Target, a group-specific protein from Bacillus (possibly one domain of it): MSPYSKITVSSGKTYMTPFDLQHLIEKMMSGNNGKICDEFIQIVTIDTETGEEKQVVLNPQQIVVMEEAKFKRTPHVPAVFKYENQ

Starting binder, a nanobody of 122 residues: QVQLVESGGGSAQPGGSLRLSCAVSGSIGKINAMGWFRQAPGKQRELVARIIAATDTENYADSVKGRFTISRDNGWNTVYLQSNSLKPEDSAVYYCNVRTFSSSISDVYDYWGQGTQVTVSS

Here is the predicted structure of the unmutated complex.
């Protein structure tokens, strides 16, 4: 399972992204010597329940929290067992 | 570099069953969803079933609910469609689809198989 990250911006709105936390941090700093980038960045966000993707252009300076995302998962059943149990 | 190979199509009688498989190979990136679409002559391609990678949530078209079951292996190398209680209306070319997040993390991309024909006699 690849990790997802959640971004909370100053308005309180949250976005779920398919980046792990380290990758997200690197993207938001983009070689800016440990400082948050001051240009708008386009990222993909997802609704983890529906799989709906959205492109979001955000101001990294408005990010308050970046954190590892936690969400509920449907228990996985291997394909062989799933066919037999349905 | 990514290849999707469908198998398991063919002819069936009404009320019969077919099991479709899709083998996924190549360097595919982070998966958002895997599933099956179908296209009958003169119609638009439509979603049949898919699994959302984040939650393993299964989505089905209303026309197949209760009859078709989607599943996957643990590694996302194969996705299956168990198609029961087949009807003539289910006749179509069935396409495997993998939807991924691009390596740039700002885009999404669809990979499609070449399709496998399912024919249910009328």
């Amino acid at each position: 399972m690849s990790p997802y990250s959640k971004i909370t911006v100053s308005s309180g709105k949250t976005y779920m992204t398919p980046f792990d936390l380290q990758h997200l941090i690197e993207k938001m700093m983009s070689g800016n010597n440990g400082k948050i980038c001051d240009e708008f960045i386009q990222i993909v966000t997802i609704d983890t329940e529906t799989g709906e993707e959205k492109q979001v252009v955000l101001n990294p300076q408005q990010i308050v929290v970046m954190e590892e995302a936690k969400f509920k998962r449907t228990p996985h059943v291997p394909a062989v067992f799933k066919y037999e149990n349905q | 570099q990514v290849q999707l190979v469908e198998s398991g199509g063919g002819s069936a009688q009404p009320g019969g069953s077919l099991r479709l498989s899709c083998a996924v190979s190549g360097s595919i990136g982070k998966i958002n969803a895997m599933g099956w679409f179908r296209q009958a002559p003169g119609k638009q391609r439509e979603l049949v079933a898919r699994i959302i990678a984040a939650t393993d949530t299964e989505n089905y078209a209303d026309s197949v609910k209760g009859r078709f079951t989607i599943s996957r292996d643990n590694g996302w190398n194969t996705v299956y469609l168990q198609s029961n209680s087949l009807k003539p209306e289910d006749s179509a070319v069935y396409y495997c689809n993998v939807r991924t997040f691009s390596s740039s993390i700002s885009d999404v991309y669809d990979y499609w198989g070449q399709g496998t024909q399912v024919t249910v006699s009328s």

The site centred on the target's strands around Val44, Ile46 and Glu53 and the loop from Thr48 to Thr50. It also took in loop residues Tyr4, Pro18, Phe19, Phe71 and Arg73, with the helical His23 and Lys27 nearby. At the start, the binder's CDR1 reached toward the target's N-terminus, CDR2 lay by Thr50 and Phe71, and CDR3 covered the hydrophobic surface around Val44.

Every structure and binding outcome described here was computed, not measured. Residues are numbered sequentially along each chain, not by an antibody scheme. Each step edited the best binder so far, called the reference, which was initially the starting nanobody.

## Step 1: A53M and T55K

With A53M and T55K in CDR2, the binder was predicted to bind about as well as before. Ala53 had made a backbone hydrogen bond to target Arg73, whereas Met53 found no steady partner. Lys55 kept threonine's contacts with the target's Phe71 and Thr48 backbone, but traded a backbone bond with Thr74 for one to Lys72. The pose shifted, and binder Arg50 exchanged its bond to target Thr50 for a salt bridge with Glu52. Gains and losses apparently cancelled, and neither edit was kept.

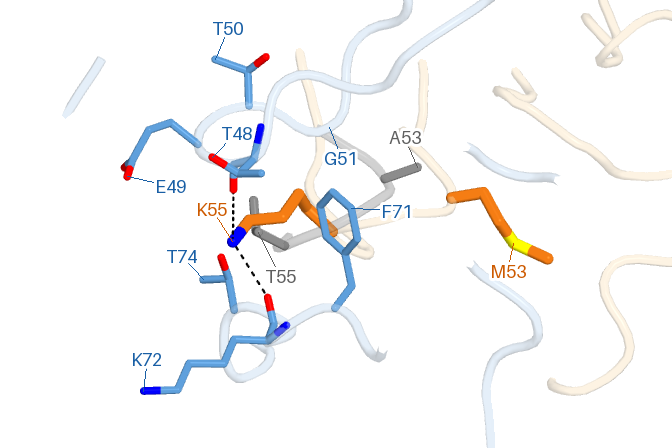
T55K and A53M near target Thr48, Phe71 and Lys72, with old side chains in gray, new ones in orange and target residues in blue. Throughout, dashed lines are the polar contacts of just the one model drawn; the text follows the consensus of the predictions, so the two can differ.

## Step 2: N32S and I105L

N32S in CDR1 and I105L in CDR3 gave a design that was predicted to bind better. The shorter Ser32 retained the hydrogen bond to target Glu53, though not the one to the Gly51 backbone. Leu105 preserved isoleucine's contact with target Phe19 and its backbone pairing with Val44, and also reached Lys27 and Ile43. Leucine branches farther from the backbone, which may have suited this space between helix and strand. Binder Ser103 also gained a backbone bond to target His23. Neither edit was tested alone, and both entered the reference.

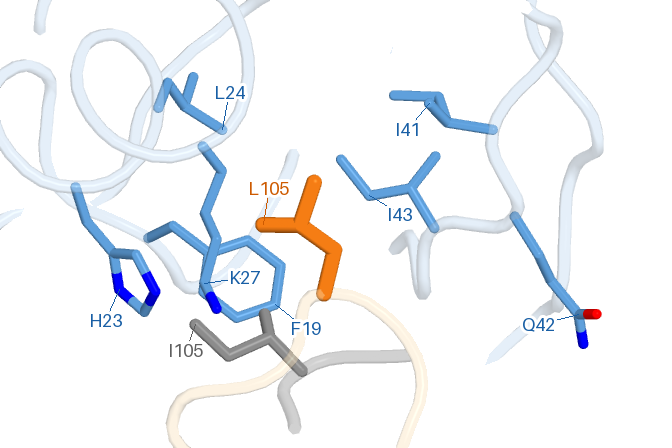
I105L among target Phe19, Lys27 and Ile43.

## Step 3: S32G and S106Y

Predicted binding became far worse with S32G in CDR1 and S106Y in CDR3. Ser32 had bonded to target Glu53, while Ser106 had touched Gln42 and bonded through its backbone to Gln55. The variant could not be placed reliably, so its contacts were unknown. Glycine removed a bonding hydroxyl and tyrosine added considerable bulk, either of which could have mattered. The reference stood.

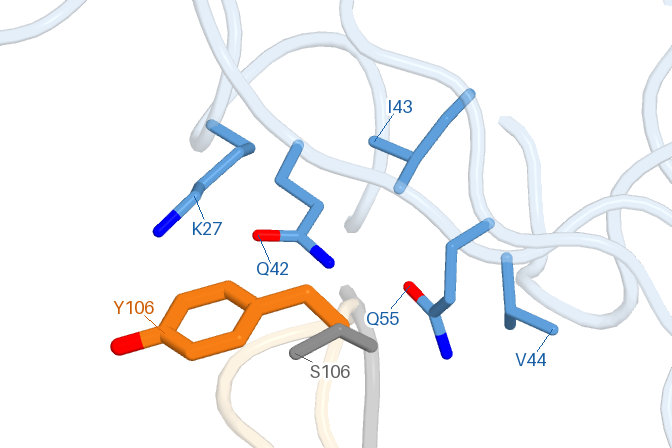
S106Y beside target Gln42, Val44 and Gln55.

## Step 4: E58K and F101D

The variant carrying E58K in CDR2 and F101D in CDR3 was predicted to bind far worse. Glu58 had no steady target contact, but Phe101 had rested on the target's Pro18, Val44, Ile46 and Glu53. No trustworthy complex emerged. Aspartate was the likelier culprit, since it would put a negative charge on a hydrophobic patch beside a glutamate. Both edits were dropped.

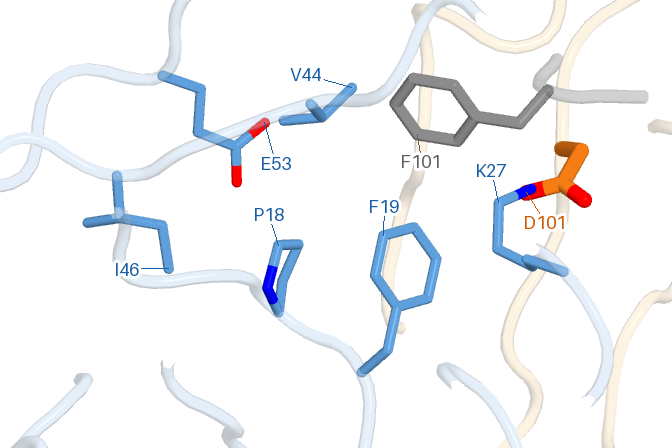
F101D facing target Pro18, Val44, Ile46 and Glu53.

## Step 5: A54T and S104D

A54T in CDR2 together with S104D in CDR3 made predicted binding far worse. Thr54 kept alanine's contacts with target Tyr4 and Phe71 and added Ile46. Asp104, like the serine, only grazed target Phe19 and Lys27. The losses lay elsewhere: binder Leu105 left target Lys27 and Ile43, and binder Ser103 lost its bond to His23. Binder Arg72 also approached the like-charged target Arg73. These changes may have contributed, though they did not show which edit was responsible. Neither was retained.

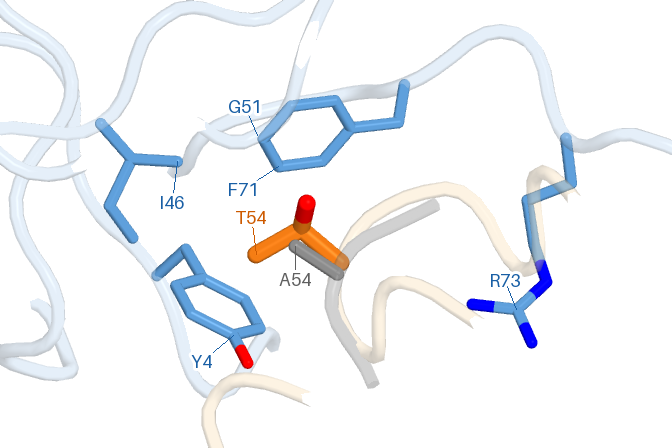
A54T next to target Tyr4, Ile46 and Phe71.

## Step 6: A54P and S106P

Two prolines, A54P in CDR2 and S106P in CDR3, left the binder predicted to bind far worse. Ala54 had touched target Tyr4 and Phe71, and the Ser106 backbone had bonded to target Gln55. The modelled variant had no dependable placement. Proline restricts the backbone and lacks an amide hydrogen, so it could have disturbed either loop. The reference was unchanged.

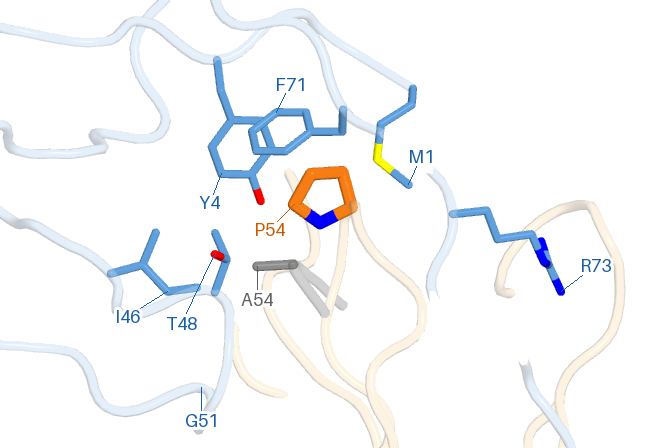
A54P near target Tyr4, Phe71 and Arg73.

## Step 7: S32K and S106Y

Pairing S32K with S106Y produced a design predicted to bind far worse. Lysine might in principle have replaced serine's hydrogen bond to target Glu53 with a salt bridge, but the binding geometry remained unresolved. The shared Tyr106 suggested that a large ring fitted poorly by target Gln42 and Gln55. However, both this step and step 3 also removed Ser32, so the cause stayed open. The pair was discarded.

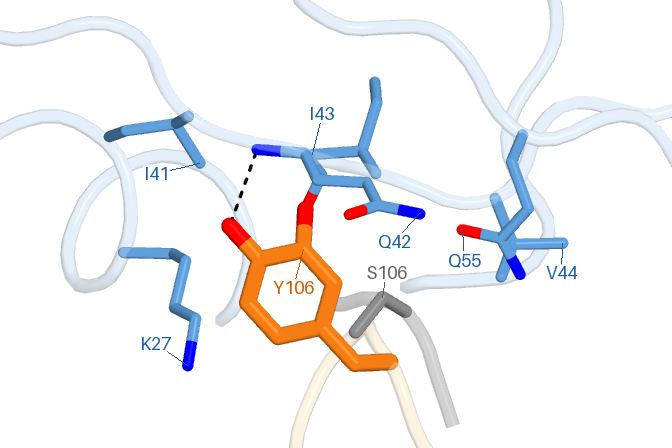
S106Y with target Gln42, Ile43 and Gln55.

## Step 8: I52Y and F101Y

After I52Y in CDR2 and F101Y in CDR3, the nanobody was predicted to bind better. Ile52 had touched only target Gly51, whereas Tyr52 spread across Thr50, Gly51 and Glu52. Glycine leaves the backbone exposed, offering a plausible resting place for a flat ring. Binder Thr55 also gained contact with this turn, and binder Thr57 bonded to the target's Thr50 backbone. Tyr101 stayed on target Pro18, Val44 and Ile46 but no longer touched Glu53. The visible gains lay in CDR2, although the edits were not separated. Both were carried forward.

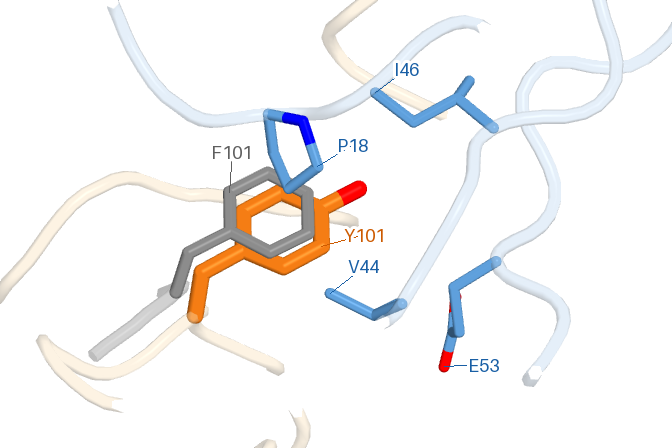
F101Y against target Pro18, Val44 and Ile46, with Glu53 nearby.

## Step 9: S32H and Y52I

S32H, combined with the reversion Y52I, was predicted to bind far worse than the reference. His32 kept the hydrogen bond to target Glu53, leaned against that residue and added a bond to the Gly51 backbone. Ile52 again touched only target Gly51, and binder Thr55 lost its hold on Thr50. This supported the value of broad coverage of the turn, although histidine could have imposed its own cost despite its extra contacts. Ser32 and Tyr52 stayed.

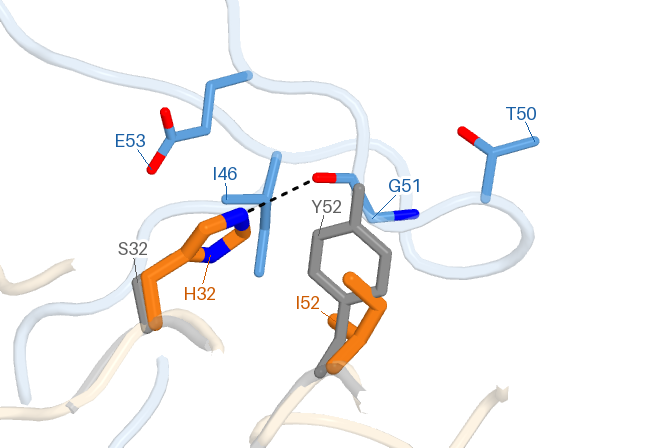
Y52I and S32H near target Thr50, Gly51 and Glu53, with the old binder laid onto the new pose.

## Step 10: S32R and L105V

The prediction for S32R with L105V was for far worse binding. Ser32 had bonded to target Glu53, and Leu105 had bridged target Phe19, Lys27 and Ile43. No convincing arrangement was found for the variant. Valine may have been too short to span that space, or arginine too large for serine's place. Neither edit was adopted.

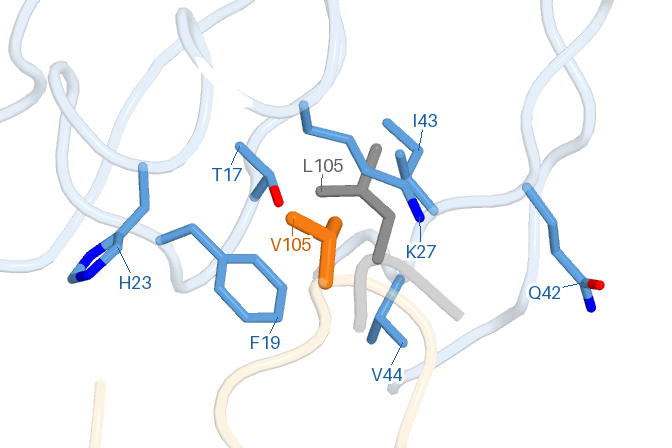
L105V near target Phe19, Lys27 and Ile43.

## Step 11: T55Y and T57N

With T55Y and T57N in CDR2, the design was predicted to bind far worse. Tyr55 still touched target Gly51 and Phe71 and reached Thr48, but lost threonine's contact and hydrogen bond with Thr50. Asn57 preserved its own bond to the target's Thr50 backbone and added contact there. Meanwhile, binder Ala54 lost target Phe71 and binder Tyr101 lost Ile46. The bulky ring may have displaced these hydrophobic contacts. Both threonines remained.

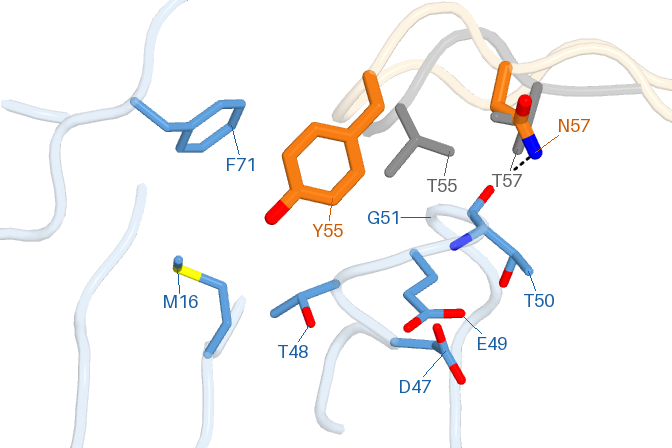
T55Y and T57N around target Thr48, Thr50, Gly51 and Phe71.

## Step 12: A54R and Y101F

A54R and the reversion Y101F led to far worse predicted binding. Ala54 had nestled against target Tyr4, Ile46 and Phe71, and Tyr101 against Pro18, Val44 and Ile46. The variant's position on the target was uncertain. Because Phe101 had been accommodated earlier, suspicion fell mainly on arginine, a long cation in a hydrophobic recess near target Arg73. The reference was retained.

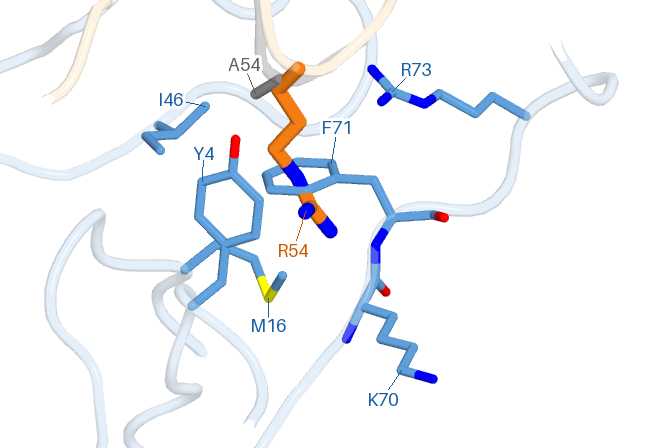
A54R near target Tyr4, Ile46, Phe71 and Arg73, with the variant laid onto the earlier design's pose.

## Step 13: S104R and L105F

S104R and L105F in CDR3 left predicted binding essentially unchanged. Arg104 merely brushed target Phe19 and Lys27, as serine had. Phe105 kept the contact with target Phe19 and the backbone pairing with Val44, but exchanged Lys27 and Ile43 for Pro18. Binder Ser103 lost its bond to target His23, while binder Ser106 and Asp107 gained bonds to target Gln42 and Gln55, respectively. These may have compensated, but the variant did not replace the reference.

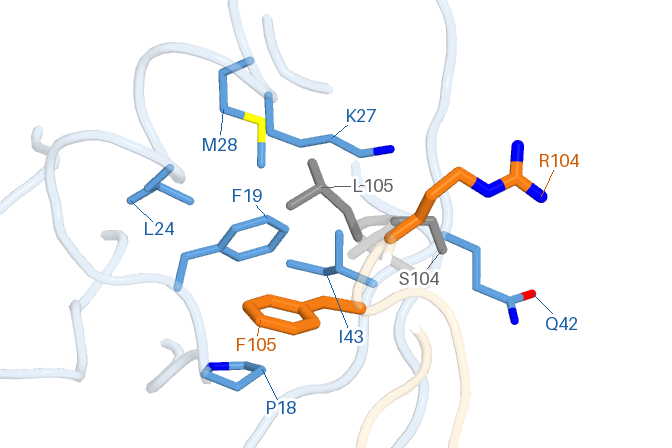
L105F and S104R beside target Pro18, Phe19 and Lys27.

## Step 14: K30I and L105K

A binder with K30I in CDR1 and L105K in CDR3 was predicted to bind worse. Lys30 had hydrogen-bonded to the backbone of target Pro3 and Pro18, which isoleucine's side chain cannot do, and Ile30 made no steady contact. Lys105 kept target Phe19 and the Val44 pairing, and bonded to the Pro18 backbone, but gave up Lys27 and Ile43. The pose shifted. Since Phe105 had lost those same two contacts in a variant with no net penalty, the missing Lys30 or the new charge at 105 seemed the likelier explanation. Both edits were set aside.

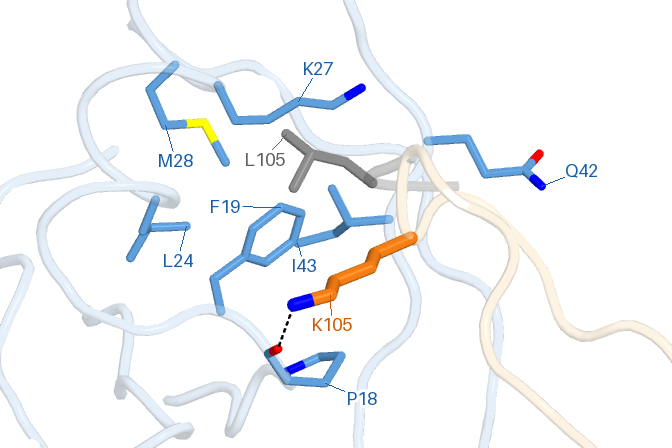
L105K near target Pro18, Phe19 and Lys27.

## Step 15: A33S and A54P

The combination of A33S in CDR1 and A54P in CDR2 was predicted to bind better. Neither alanine nor serine at 33 touched the target steadily. Pro54 kept the contacts with target Tyr4, Ile46 and Phe71 and added a backbone hydrogen bond to Arg73. Its compact ring may have held the loop in a suitable shape, though an indirect effect of Ser33 could not be excluded. The result also pointed to S106P as the problem in step 6, albeit on a different reference. Both edits were kept.

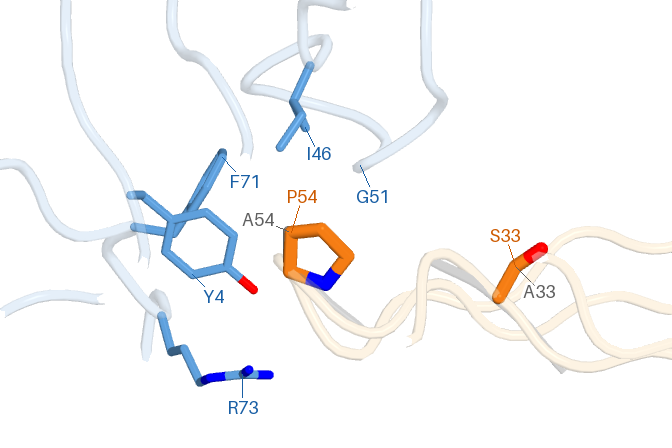
A54P and A33S, with target Tyr4, Ile46, Phe71 and Arg73.

## Step 16: T100Q and Y101F

Predicted binding was worse with T100Q and Y101F in CDR3. Position 100 had no steady target contact in either form, and Phe101 touched the same target residues as tyrosine: Pro18, Val44 and Ile46. These direct contacts did not explain the decline. A subtle loop rearrangement might have, since binder Ser103 lost its bond to target His23 and binder Leu105 moved from Lys27 toward Pro18. The edits were not kept.

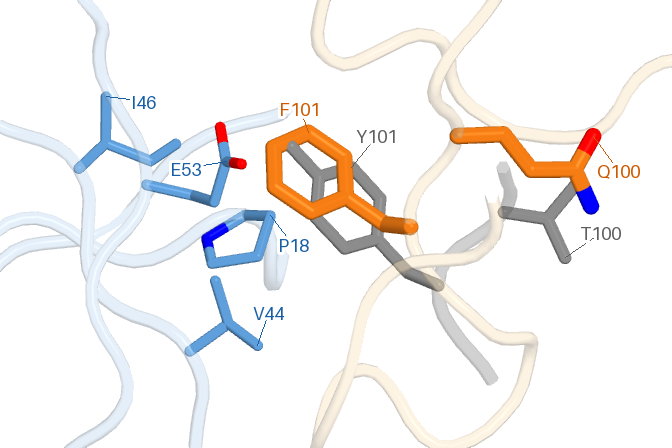
Y101F and T100Q by target Pro18, Val44 and Ile46.

## The resulting design

The overall best design came from step 15 and carried N32S, A33S, I52Y, A54P, F101Y and I105L. It was predicted to bind far better than the starting nanobody, with moderate confidence in the modelled interface.

Final sequence: QVQLVESGGGSAQPGGSLRLSCAVSGSIGKISSMGWFRQAPGKQRELVARIYAPTDTENYADSVKGRFTISRDNGWNTVYLQSNSLKPEDSAVYYCNVRTYSSSLSDVYDYWGQGTQVTVSS

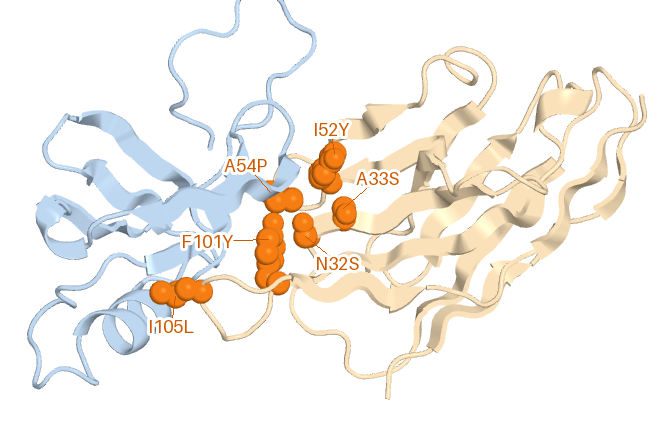
The whole final complex, with the target in pale blue, the binder in pale orange and side chains that differ from the start as orange spheres.

## What the target wanted

The predictions favored hydrophobic contact at three binder positions: an aromatic residue at 101, with tyrosine in the best design, over target Pro18, Val44 and Ile46; leucine at 105 by Phe19, Lys27 and Ile43, with phenylalanine apparently tolerated; and a compact proline at 54 against Tyr4, Ile46 and Phe71. They also favored binder Tyr52 across the target's Thr50 to Glu52, supported by the small, polar Thr55 and Thr57.

Polar anchors completed the modelled interface. Binder Lys30 bonded to the target backbone at Pro3 and Pro18, binder Ser32 and Arg99 engaged target Glu53, and the CDR3 backbone bonded to target Val44, His23 and Gln55.

The predictions disfavored variants with charge at binder positions 54, 101 or 105, threonine at 54, aspartate at 104, valine at 105, tyrosine at 55, tyrosine or proline at 106, or replacements for Lys30 or Ser32. Because every step changed two residues, these preferences remained inferences from pairs.